Q: What are the two sequences?

A: The target is an S-layer homology domain-containing protein from Cohnella, possibly a single domain of it: MTREQLREQLVVLLYRYVQHNNRDITVTGDLSGFTDKDKIYDWANGSMKWAVGKGLISGIGNEMLDPSGTATRAEIAAILMRFLIGQDFI

The starting nanobody, numbered sequentially rather than by an antibody scheme, is: QVQLVESGGGLVQAGGSLRLSCAASGSILNAIAIGWYRQAPGKQRELVAAIAIFDIIVYADSVKGRFTLSRDNAKNTVYLQMNSLKPEDTAVYYCNVKLNRDYWGQGTQVTVSS

Backbone model:
């Protein structure tokens, strides 16, 4: 996987890891505050809601998720840091 | 199935250095993250440093600039070089590999005396 991976694809990867390890995947975040929530592909919708609910993603500003946008290396590092720090994932 | 064996802990004076090693019994090349957590008495286990996918290395703010994480893929081993140690670094340090599941080492005690 390269650093050009779409934001959705990173979230799905982490979701699948958590699911495979029998960790909590039942949390669903509220996406109603994001103006572009309808741009999420169907295959990533559950994972994106989960990631928001777990605090792994909180948007890119201006009430936007930009789900199909490429993530910068800094954004990927921040998401991974939250994942690695989170007590739910330890 | 992967077993992790930590080594290199011990007692050291403040300002000193230690190098922790974590040897894995199988390939860890495809891990989502490989790194170190620590747990001090009465505290929750916390991230110290990890090498994650895309060769992204993350450090806890409290150790940035003092600790360096590295790996030797040929030996399936990850290293934590700890410099400028402080009493606040006193903890049991655990190797962690996030592969198909979480794998944890037994822990190695690091004690930093003032």

Q: Where do they meet?

A: On a mostly helical site. The binder's CDR2 lies along target R73 to M81, its framework covers target L84 to I90, and CDR1 and CDR3 meet target Y17. All structures and changes in binding here are predictions, not measurements.

Q: Binder V58 in CDR2 rests on target M81. What does V58->W do?

A: The variant ranks lower. Tryptophan also reaches target I85, but binder I56 loses target R73, so the bulk may displace its neighbours.

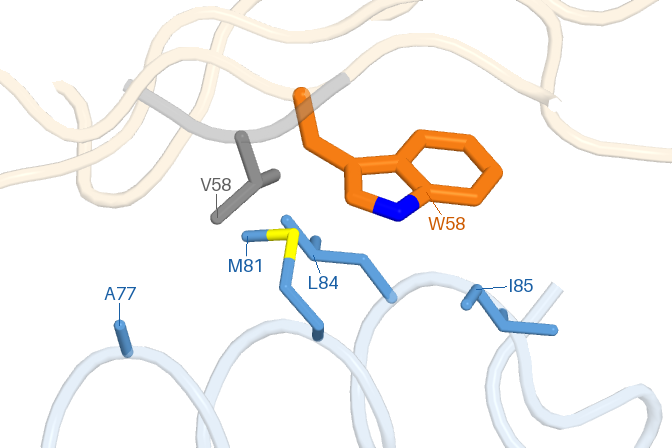
V58->W near target M81 and I85, with the old side chain gray, the new one orange and target residues blue. Here and below, any dashes link polar atoms that lie close in one sampled model; the discussion ignores those that don't recur across predictions.

Q: And I53->T, where CDR2 touches target L80?

A: The ranking holds level. Threonine keeps that contact, perhaps because it branches like isoleucine.

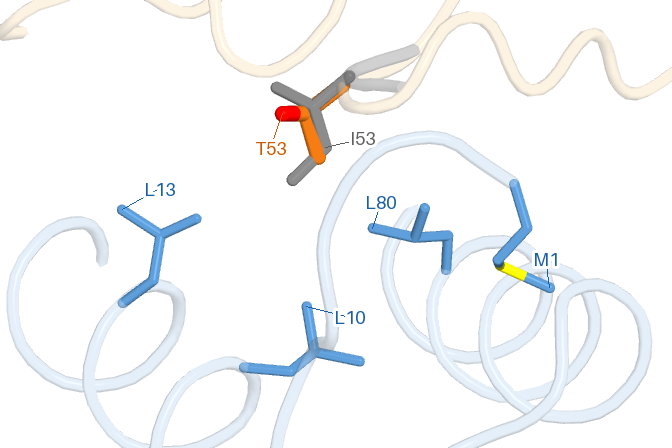
I53->T near target L10, L13 and L80.

Q: Binder A52 in CDR2 only grazes target L80. What about A52->V?

A: It ranks higher and becomes the current lead. Valine packs against target L80, probably filling a hydrophobic gap, while binder I53 shifts from there to target I76.

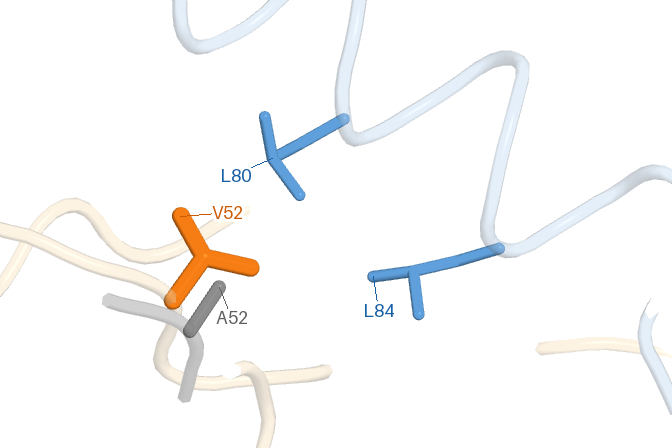
A52->V near target L80 and L84.

Q: What of Y59->L, at a CDR2 position that brushes target M81?

A: It ranks about the same. Leucine is just as peripheral, which may explain the indifference.

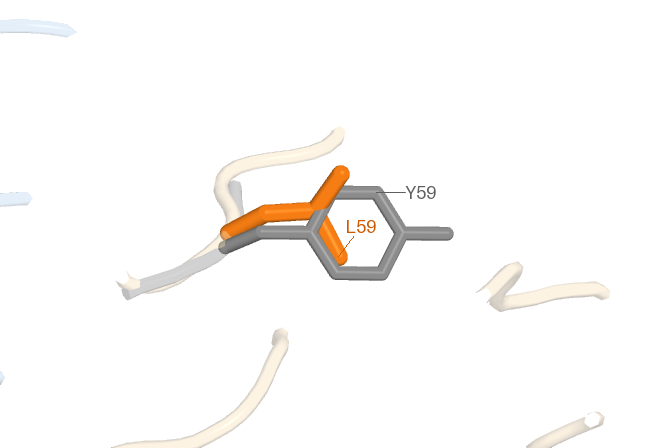
Y59->L, with no target residue close enough to draw.

Q: In CDR3, L99 skims target Y17, and D102 hydrogen-bonds to target Y17 and N21. What about L99->F with D102->F?

A: The pair ranks far lower. Binder F99 makes a backbone hydrogen bond to target Y17, and binder F102 packs against target Y17, N21, R23 and F89. Losing the polar side chain at 102 may outweigh this, but neither mutation is isolated.

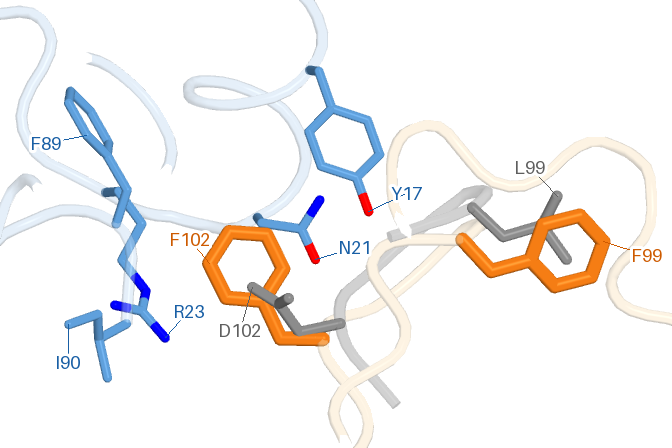
L99->F and D102->F near target Y17, N21, R23 and F89.

Q: Binder I32 in CDR1 leans on target Y17. How does I32->E fare?

A: Far lower, with no reliable binding pose predicted. A charge probably suits this hydrophobic patch poorly.

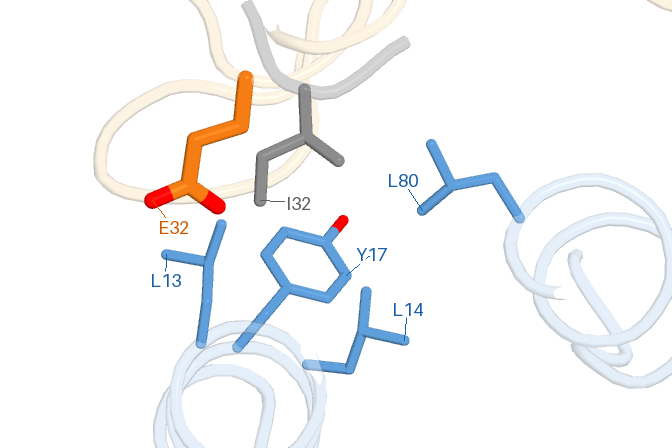
I32->E near target L13, L14, Y17 and L80.

Q: What about A33->K, where CDR1 contacts target L84, with N100->M, where CDR3 lightly meets target Y17 and N21?

A: This ranks far lower, and its placement is uncertain. Lysine may be too long and charged beside the leucine, though methionine could share the blame.

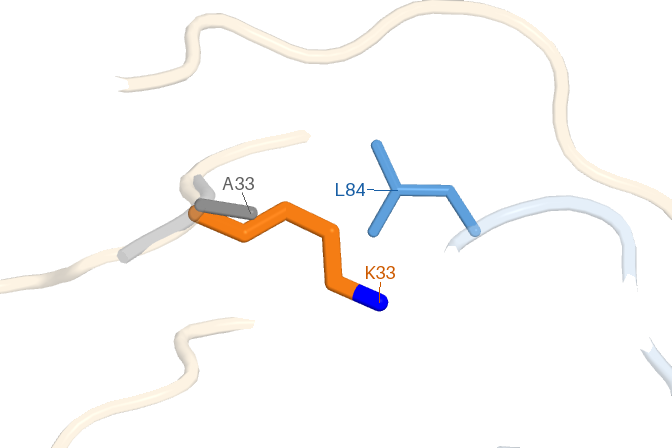
A33->K near target L84, with the variant laid onto the earlier design's pose.

Q: The ring of F54 in CDR2 touches target R3, Q5 and I76. What follows F54->N?

A: The variant ranks lower. Asparagine keeps the backbone hydrogen bond to target R73 and adds one to the backbone of target R3, but the packing disappears. A ring seems useful here.

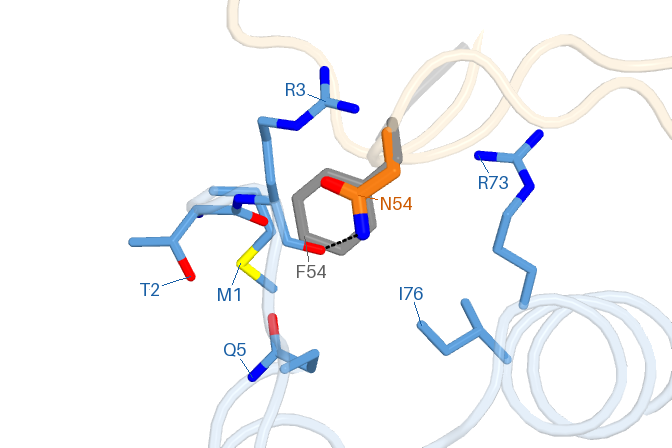
F54->N near target R3, Q5, R73 and I76.

Q: What does D102->R do, replacing the aspartate bonded to target Y17 and N21?

A: It ranks far lower. The pose changes, with arginine forming a salt bridge to target D88 and hydrogen bonds to the backbone of target D88 and F89. The long, positive side chain may not fit the original arrangement.

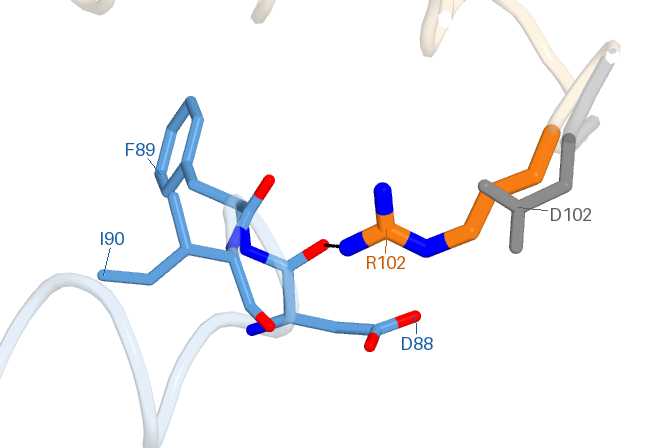
D102->R near target D88, F89 and I90, with the old binder laid onto the new pose.

Q: In CDR2, V52 sits on target L80, and I56 on target R73, I76 and A77. What about V52->M with I56->E?

A: Together they rank far lower, and no dependable pose emerges. Methionine could crowd the helix, or glutamate could spoil its hydrophobic contacts.

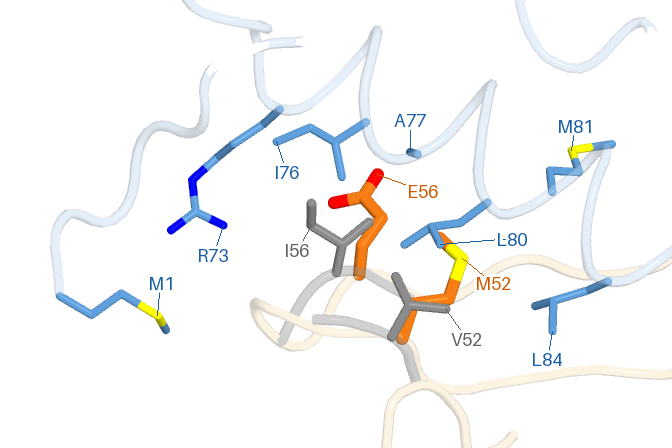
V52->M and I56->E near target R73, I76, A77 and L80.

Q: And V52->Y alone, at that contact with target L80?

A: It too ranks far lower, without a trustworthy pose. The space that accepts valine is probably too tight for tyrosine.

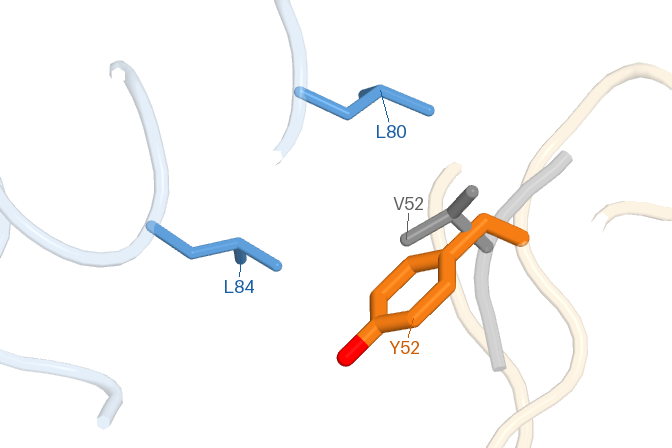
V52->Y near target L80 and L84.

Q: Binder I53 contacts target I76, while R101 in CDR3 grazes target Y17 and N21. What of I53->S with R101->H?

A: The result ranks far lower. Histidine stays marginal, serine has no consistent contact, and binder F54 loses target R73 and I76. CDR2 may loosen despite a new salt bridge from binder D55 to target R73, though histidine's share is unknown.

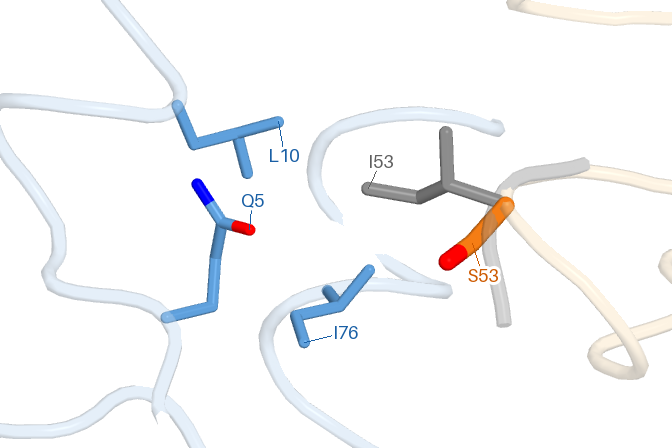
I53->S near target Q5, L10 and I76.

Q: Suppose I53->S comes with I32->F, replacing the isoleucines on target I76 and Y17 respectively?

A: That ranks lower. Phenylalanine keeps target Y17 and adds target F83, but serine hardly reaches target I76, and binder F54 loses the same contacts. The repetition points toward serine without isolating it.

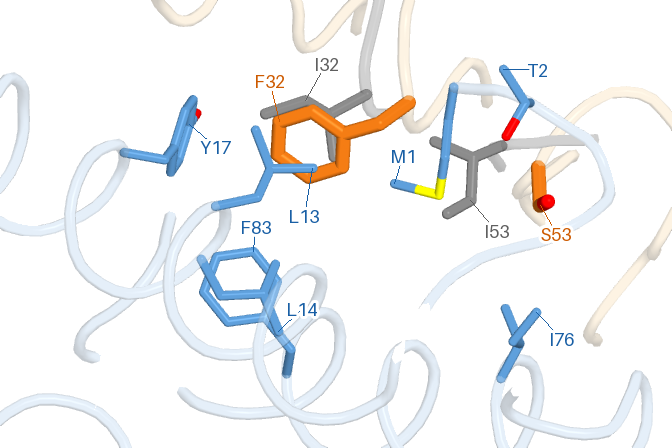
I32->F and I53->S near target Y17, I76 and F83.

Q: What about D102->N, again at the CDR3 hydrogen bonds to target Y17 and N21?

A: Ranking higher, it becomes the current lead. Asparagine keeps the backbone bond to target N21 but drops those to target Y17 in this model, so contacts don't explain the gain. Removing the charge while keeping the shape may help.

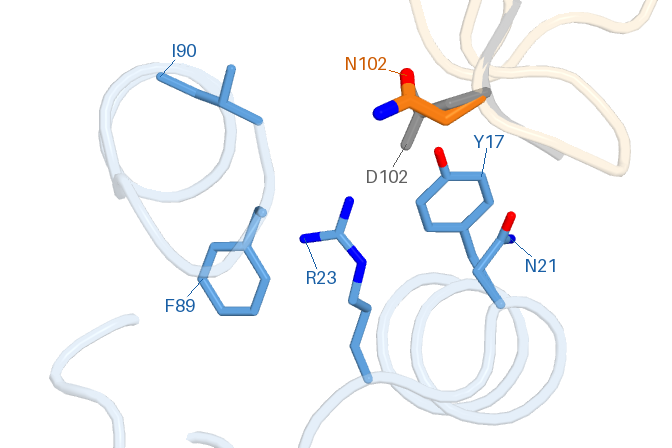
D102->N near target Y17, N21 and R23.

Q: Binder F54 packs against target Q5 and I76, and binder R101 skims target Y17 and N21. How do F54->H and R101->G fare?

A: They rank higher, and both pass into the current lead. Histidine packs against target R3 and Q5, hydrogen-bonds to the latter, and keeps the backbone bond to target R73. Glycine makes little contact. A polar ring may suit this loop, but either mutation could be responsible.

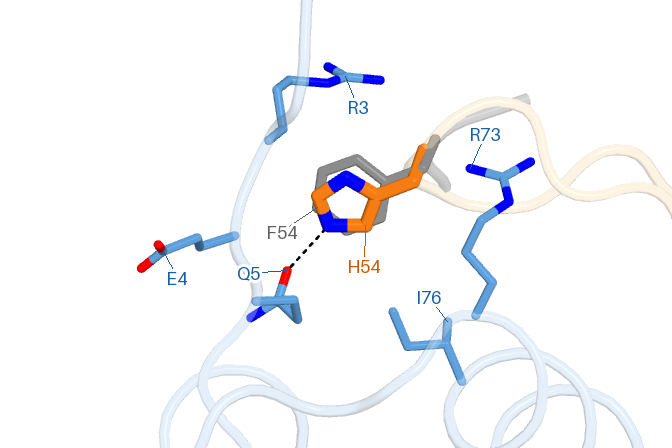
F54->H near target R3, Q5, R73 and I76.

Q: In the current lead, binder N102 packs against target Y17 and hydrogen-bonds to target Y17 and N21. What does the reversal N102->D do?

A: It ranks far lower. Aspartate makes the same contacts, which suggests the charge itself is costly, perhaps because it must shed water at the interface.

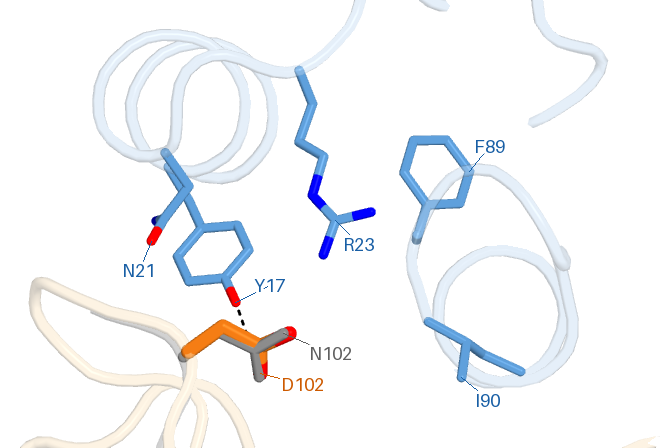
N102->D near target Y17, N21 and R23.

Q: In CDR2, V58 touches target A77 and M81, and Y59 brushes the latter. What about V58->I with Y59->E?

A: The variant ranks far lower. Isoleucine adds target L80 and L84 and glutamate stays peripheral, but binder A33 loses target L84, binder I53 loses target I76, and binder H54 loses its hydrogen bond to target Q5. Added bulk may shift the binder, or the new charge may hurt.

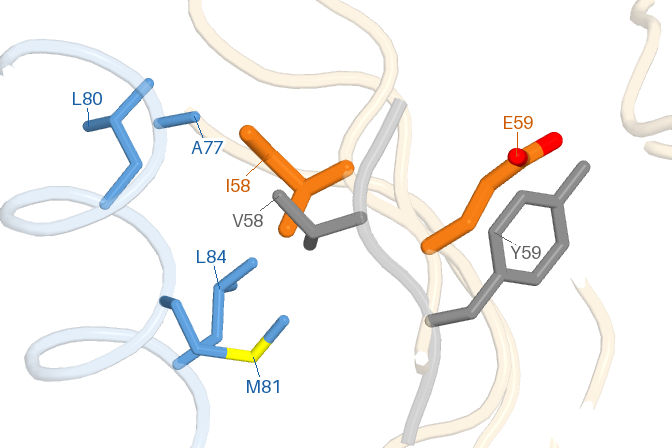
V58->I and Y59->E near target A77, L80, M81 and L84.

Q: Which design is best overall?

A: The one carrying A52->V, F54->H, R101->G and D102->N. It ranks far higher than the start, with a confidently predicted interface: QVQLVESGGGLVQAGGSLRLSCAASGSILNAIAIGWYRQAPGKQRELVAAIVIHDIIVYADSVKGRFTLSRDNAKNTVYLQMNSLKPEDTAVYYCNVKLNGNYWGQGTQVTVSS

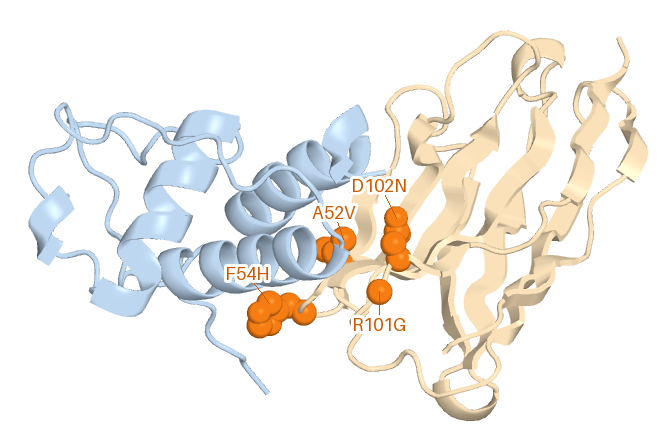
The final complex, with the target pale blue, the binder pale orange and side chains that differ from the start as orange spheres.

Q: What does this target want from a binder?

A: The predictions favor modest hydrophobic side chains along its helices: binder I32 on target L13 and Y17, binder A33 on target L84, and binder V52, I53, I56 and V58 across target I76 to M81. Threonine is tolerated at binder 53, and leucine at binder 59. The binder's Y37, Q44, R45, L47, K98 and W104, never varied, cover target M81 to I90.

At the edges, they favor a ring at binder 54, where histidine meets target Q5, and neutral asparagine at binder 102 beside target Y17 and N21. They disfavor large aromatics at binder 52 and 58, glutamate at binder 32, either charge at binder 102, and possibly serine at binder 53. Extra contacts alone are a poor guide to predicted binding.